Side-chain variants of a minibinder against an N-acetyltransferase domain-containing protein

The target was an N-acetyltransferase domain-containing protein, modelled with this sequence: MIREIKIEDAAPFLQLSKQLDEETKFMLYEPGERKFTAEQQEQMIHRFIENEYATIFVAVEEESIVGFILVNGNHIQRKRHVASIVIGILQEYSGRGIGTRLFKEAEKWARLHDVWRLELTVMAHNTRAQALYKKVGFEKEGVKRAALIIGGENIDEYEMAKLLN

The starting design was an 83-residue minibinder: GEAERLLQQIQALQKQMAEQQEQIAEAERKLDAKHKRYKASGGKNADAVANADRSLDLAIAWYFFYEGELDILIQKREEALNQ

In silico complex, binder last:
Amino acid sequence: MIREIKIEDAAPFLQLSKQLDEETKFMLYEPGERKFTAEQQEQMIHRFIENEYATIFVAVEEESIVGFILVNGNHIQRKRHVASIVIGILQEYSGRGIGTRLFKEAEKWARLHDVWRLELTVMAHNTRAQALYKKVGFEKEGVKRAALIIGGENIDEYEMAKLLN
Amino acid sequence: GEAERLLQQIQALQKQMAEQQEQIAEAERKLDAKHKRYKASGGKNADAVANADRSLDLAIAWYFFYEGELDILIQKREEALNQ
Repeated sequence: MIREIKIEDAAPFLQLSKQLDEETKFMLYEPGERKFTAEQQEQMIHRFIENEYATIFVAVEEESIVGFILVNGNHIQRKRHVASIVIGILQEYSGRGIGTRLFKEAEKWARLHDVWRLELTVMAHNTRAQALYKKVGFEKEGVKRAALIIGGENIDEYEMAKLLN
Repeated sequence: GEAERLLQQIQALQKQMAEQQEQIAEAERKLDAKHKRYKASGGKNADAVANADRSLDLAIAWYFFYEGELDILIQKREEALNQ
């Protein structure tokens, strides 16, 4: 099921973020860490819900959040048509069409809010993510050479965008 | 009044932004550690690096969202001070 994020999703969304980092399937969140961090997550979600230029859609399976797409638009008049995208899906749920469904909801939202340029960056060697983005209609616009330094190594990123009009 | 209440909201948001910078730093550290393991293993666990990069992207996106909200609050406070 794909839907917009709700305040009640603070704890499960925080757990998703930790699972993406640690790739653990045993823990939704730790009690002490959850209390402190969950309040921060609730405040963040509250701001998104009241915001006119940003949103988050979540993919829910068996009461767990297994994926998300964040659409971060722009309050600046000259950029009101642009939003940046971050999408994340737990590895065990990849390959099930969840990414495509998340993008469909994000694009529907974008059109309703007069956003018609979606953009993102992706590491040059992340071929799985690139395949998803190309599949849903994103096109490479450029290479950001040495965009990141990770472990002392220069990592290139691709700039990709989709125009909805 | 309204300008003072907006200032309090600005200060609260600035505190959240500082906390989010700590989350970005943590995500960067995790990405760096996973990348070092990936290189040391001869290319194993590329998905772990991709997931850590995704988590860093999310942390940065939250920060940029806060910057937009801060700009709006500052603008509203300036308008309230001019009334």

Two binder helices covered the site. Helix 2 lay against nonpolar target residues, including F13, F48, F68, L70 and V86, while helix 1 reached polar ones such as D21, Q40, R47 and E153. All structures and effects on binding were computed by a predictive model, and none was measured. Each mutant was compared with its parent, the best design at that point.

1. Q16T, in helix 1, was predicted to move binding essentially nowhere. The glutamine had hydrogen-bonded to target Q43 and R47, whereas the shorter threonine kept no stable contact. Those bonds probably contributed little, and the parent was retained.

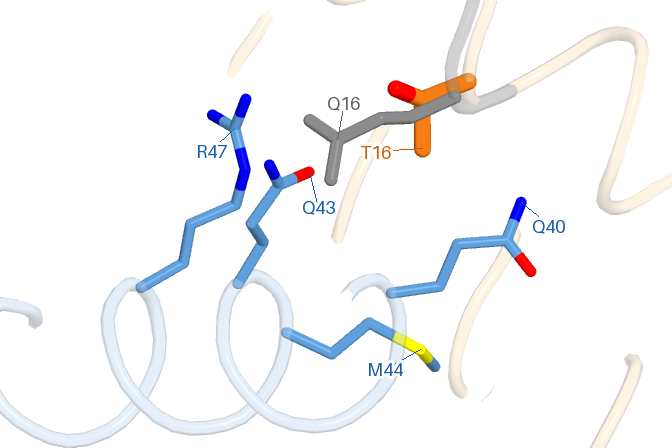
Q16T beside target Q43 and R47, with the old side chain in gray, the new one in orange and target residues in blue. The close-ups each come from a single predicted structure, whose polar contacts are dashed; the text follows the consensus of the predictions, so the two can differ.

2. The expectation for E19F, in helix 1, was unchanged binding. Phenylalanine replaced a hydrogen bond to target Q40 with packing against target F36 and Q40, while binder Q16 lost its hydrogen bonds. Gains and losses may have cancelled, or both may have been minor. The mutation was not kept.

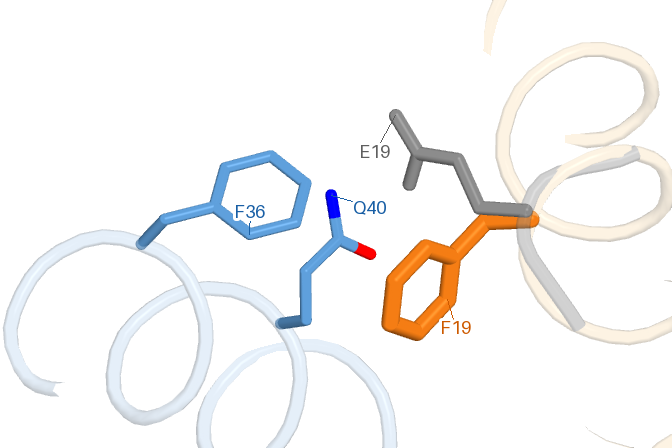
E19F with target F36 and Q40.

3. Taken alone, G68A in helix 2 gave a mutant modelled to bind about as tightly as the parent. Glycine had only grazed target Y53 and H75, and the added methyl group rested against Y53. Elsewhere, binder W62 lost contact with target F13. Although alanine generally suits helices better than glycine, no advantage emerged, and G68 stayed.

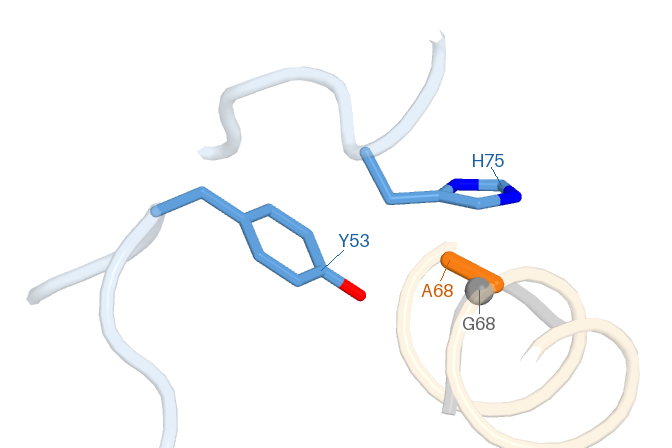
G68A with target Y53 and H75.

4. L58W, in helix 2, was expected to weaken the complex. Leucine had packed against target F13 and F68. Tryptophan kept these partners and also reached target I56, L70 and V86, while binder W62 lost its contact with F13. The large indole may have crowded this hydrophobic patch, touching more of it but fitting less well. Leucine was retained.

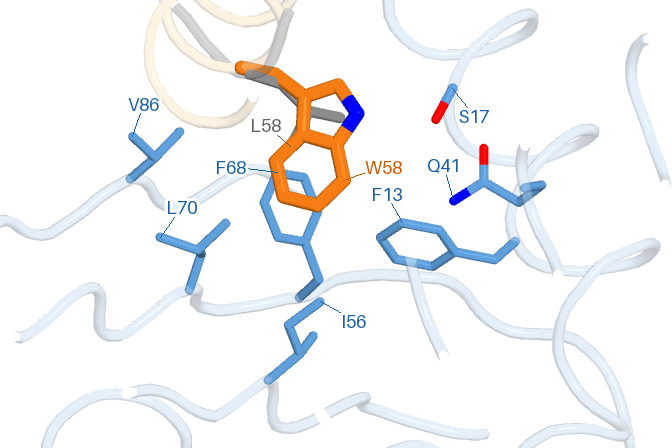
L58W among target F13, I56, F68, L70 and V86.

5. With A52G, in helix 2, the binder was predicted to hold the target much as before. Alanine and glycine each made only marginal contact with target L20, so the methyl group apparently did little at the interface. The parent remained in place.

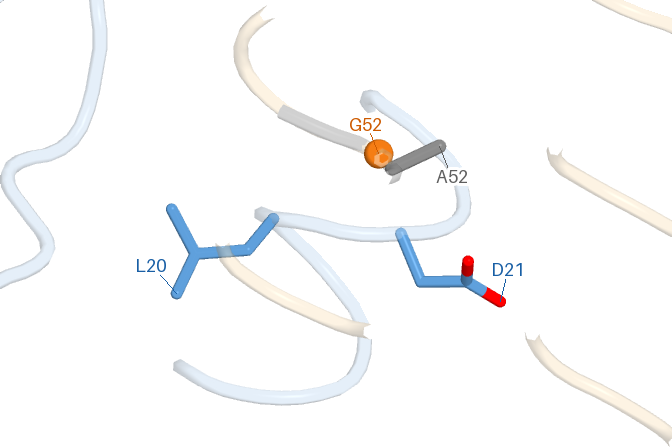
A52G near target L20 and D21.

6. Given E19L, the mutant was expected to roughly equal the parent in binding. The hydrogen bond from helix 1 to target Q40 disappeared, and leucine merely brushed that residue. Together with E19F, this suggested that the bond was dispensable. E19L was not carried forward.

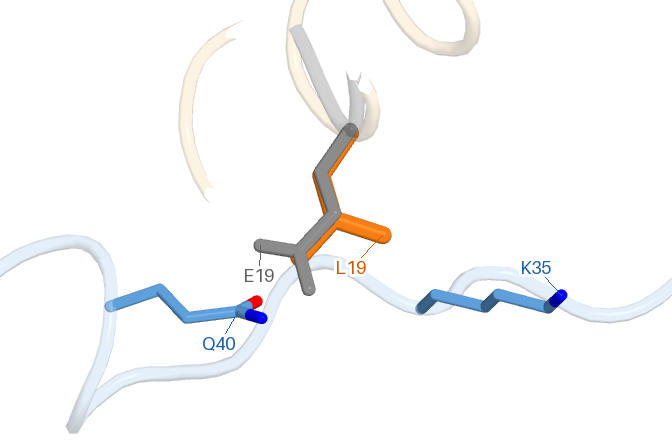
E19L near target K35 and Q40.

7. Together, S55L and D57Y in helix 2 pushed predicted binding upward. Serine had hydrogen-bonded to target D21, and leucine instead lay against target S17, L20 and D21. At binder position 57, aspartate had packed only against target V86, whereas tyrosine also covered T121 and M123 and hydrogen-bonded to E157.

Elsewhere, binder K34 gained a salt bridge to target D21, and binder N51 bonded to the backbone of target L20. Binder D53 bonded to target N126 and no longer sat close to the like charge of E157. Greater nonpolar burial and less negative charge near E157 plausibly helped, although the gain could not be assigned to either mutation alone. The double mutant became the parent.

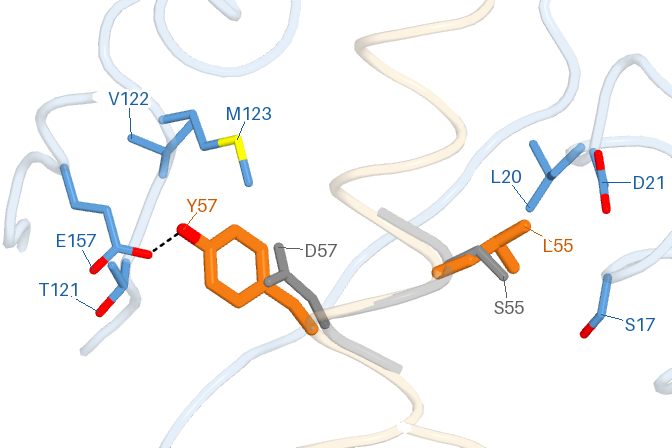
S55L and D57Y with target S17, L20, D21, T121, M123 and E157.

8. The prediction for Q20Y, in helix 1, was much weaker binding. Glutamine had scarcely touched target M44, and the mutant could not be placed on the target with confidence. There may have been too little room for an aromatic ring, but no reliable contacts were available to test that idea. The mutation was dropped.

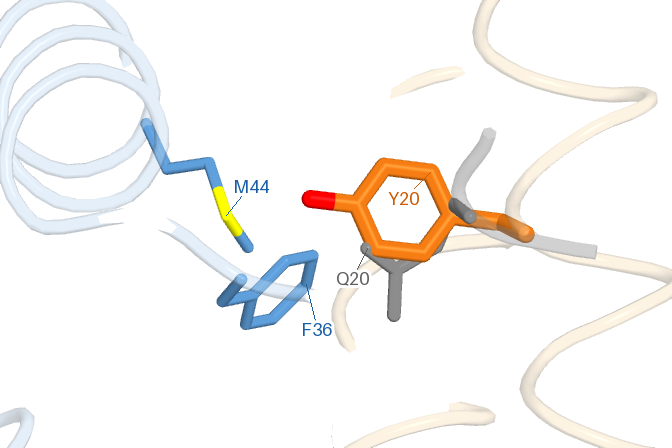
Q20Y with target F36 and M44.

9. On its own, K34N in helix 1 gave a mutant computed to bind less tightly than the parent. Lysine had packed against target D21 and formed a salt bridge with it, while asparagine lay against target F26 instead. Binder L55 also lost contact with target S17, and binder E26 came near the like-charged target E33. Removing a positive charge beside an acidic surface was a likely cause, and K34 was retained.

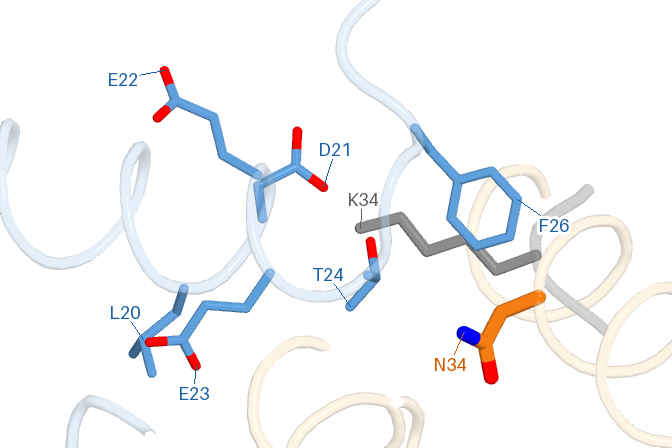
K34N with target D21, E22, E23 and F26.

10. H35Y, in helix 1, was expected to strengthen the complex. Histidine had touched target I150 and hydrogen-bonded to E153. Tyrosine gave up that bond but spread across target I150, E153 and I155. Binder D53 also gained a hydrogen bond to target H125, while binder K39 lost its packing against E153. The larger ring probably covered the two isoleucines better, and this mutant became the parent.

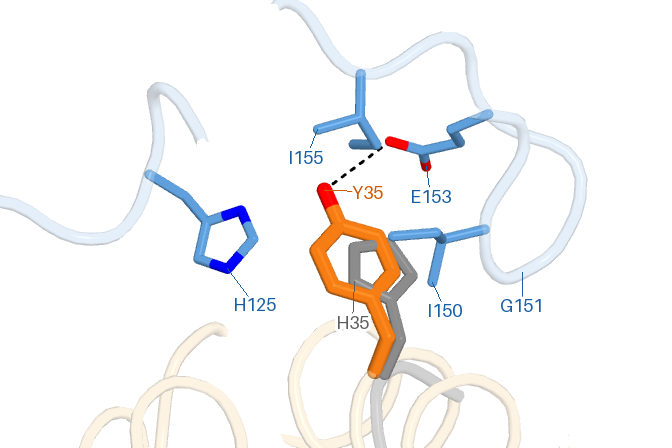
H35Y with target H125, I150, E153 and I155.

11. With L55R, in helix 2, the binder was modelled to bind about as avidly as before. Arginine lost leucine's contact with target S17 but still packed against L20 and D21. It formed a salt bridge to D21 while binder K34 lost its own, so one ion pair seemingly just replaced another. L55 stayed.

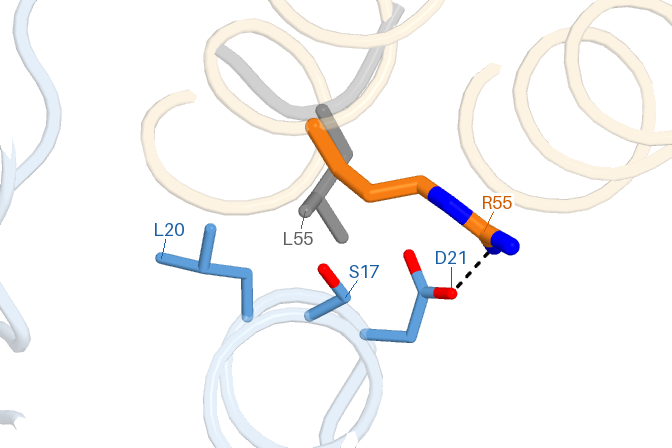
L55R with target S17, L20 and D21.

12. Given D53N, in helix 2, the mutant was expected to match the parent. Asparagine remained against target M123 but lost aspartate's hydrogen bonds to target H125 and N126. Meanwhile, binder R54 exchanged a bond to target Y133 for one to the backbone of I87 and packed against I87 and G88. This rearrangement may have offset the losses. The mutation was not adopted.

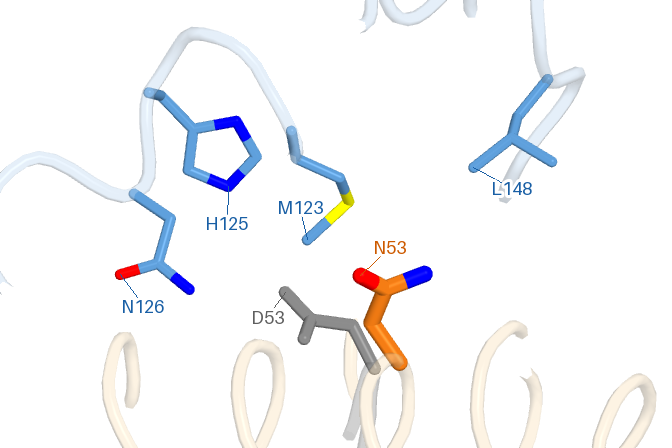
D53N with target M123, H125 and N126.

13. I72Y, in helix 2, pushed predicted binding downward. Both side chains packed against target H75, but with tyrosine present, binder D71 no longer did. The ring may have disturbed its neighbour, though so small a change in contacts did not fully explain the result. Isoleucine was kept.

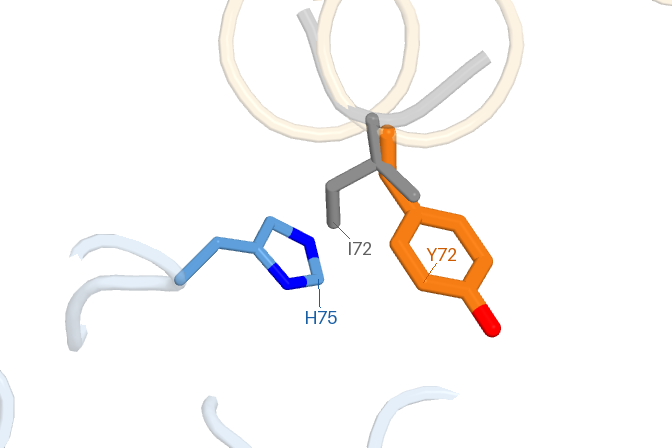
I72Y beside target H75.

14. For D53E, in helix 2, the expectation was stronger binding. Glutamate gave up the hydrogen bond to target H125 but kept the bond to N126 and the packing against M123. It also bonded to the M123 backbone and packed against N126. Elsewhere, binder R54 reached the backbone of target T121, binder K30 paired with target E23, and binder Y35 touched H125. Since the charge was unchanged and the shorter asparagine had brought no gain, extra reach was the likeliest explanation. This mutant became the parent.

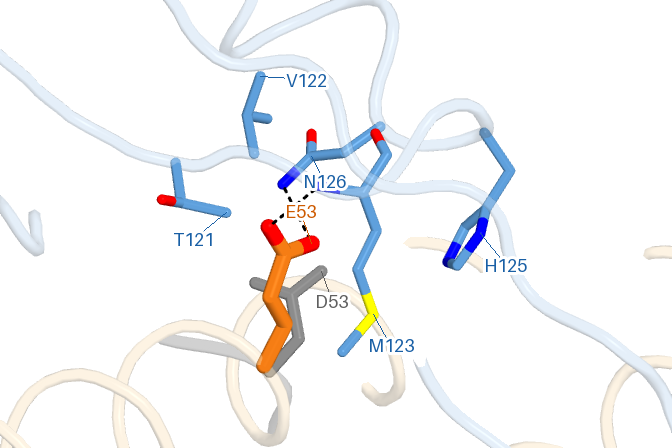
D53E with target T121, M123, H125 and N126.

15. Taken alone, W62I in helix 2 gave a mutant predicted to bind more tightly than the parent. Tryptophan had contacted target M44, F48 and I56, whereas isoleucine touched only M44. Binder L31 also lost contact with target M123. These losses did not account for the gain, although a smaller side chain may have let the helix settle with less strain. W62I was carried forward.

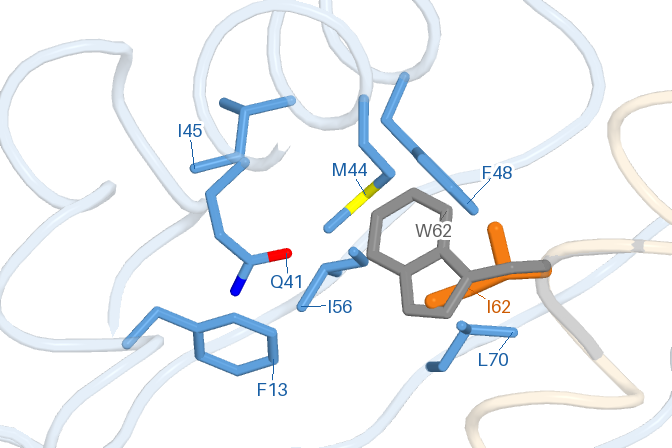
W62I with target M44, F48 and I56.

16. F64R, in helix 2, was expected to leave the complex about as stable as before. Neither side chain did more than skim target N72. Binder E22 gained a salt bridge to target R34, and binder V49 lost contact with target H125, with no evident net effect. The position appeared peripheral, and the parent was retained.

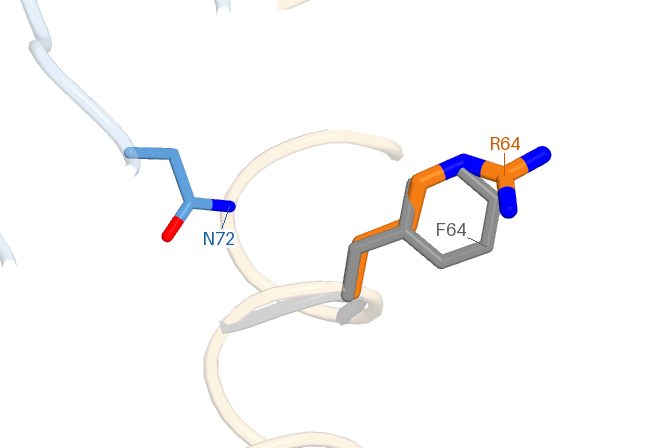
F64R beside target N72.

17. With Y57N, in helix 2, the binder was predicted to bind less avidly. Asparagine still touched target V86 but lost the packing against T121 and M123 and the hydrogen bond to E157. Binder R54 also lost its bonds to target T121 and Y133. Tyrosine therefore appeared both to fill this surface and to support nearby polar contacts, and it was kept.

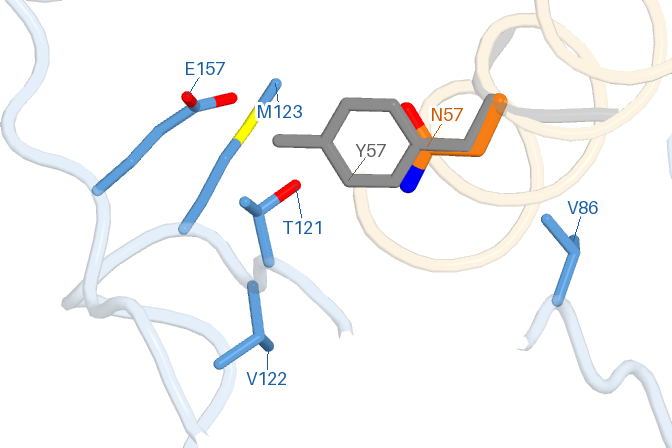
Y57N with target V86, T121, M123 and E157.

18. Given E19I, in helix 1, the mutant was expected to bind on a par with the parent. Glutamate by now made only glancing contact with target Q40, and isoleucine did the same. Like phenylalanine and leucine here, it offered no apparent benefit and was not adopted.

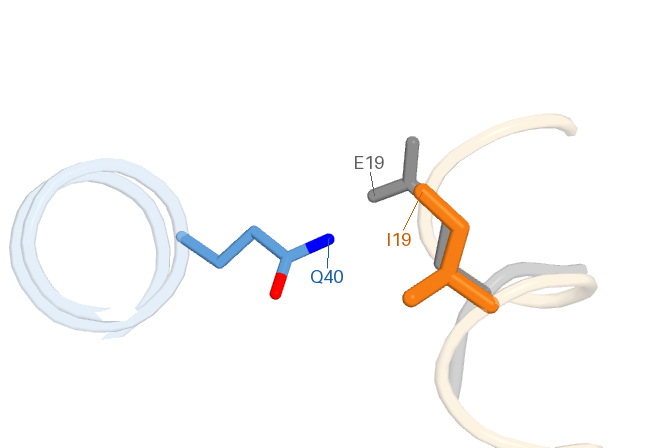
E19I beside target Q40.

The best design overall combined H35Y, D53E, S55L, D57Y and W62I. Its interface was modelled with confidence, and its predicted binding was far better than that of the starting design.

Final sequence: GEAERLLQQIQALQKQMAEQQEQIAEAERKLDAKYKRYKASGGKNADAVANAERLLYLAIAIYFFYEGELDILIQKREEALNQ

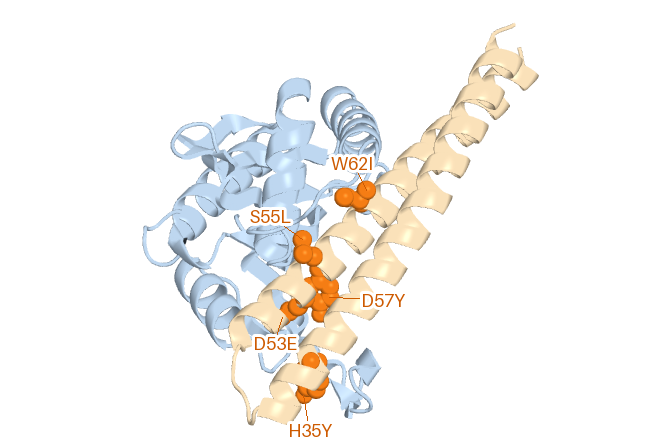
The final complex, with the target in pale blue, the binder in pale orange and the side chains that differ from the start as orange spheres.

The predictions favored an interface carried largely by binder helix 2, with side chains sized to each patch. Position 57 was best served by tyrosine, which spanned target V86, T121 and M123 and bonded to E157. Position 53 favored glutamate, long enough to reach the backbone of target M123. Position 55 accepted leucine or arginine, both offering aliphatic surface to target L20 and D21. At binder positions 58, 62 and 72, medium-sized branched residues fared better than the aromatics tested. On helix 1, the predictions favored lysine at 34, opposite target D21, and tyrosine at 35, over target I150 and I155.

The substitutions tried at binder positions 16, 19, 52, 64 and 68 made little predicted difference. The choices to avoid were tryptophan at 58 or 62, asparagine at 34 or 57, tyrosine at 72 and, above all, tyrosine at 20.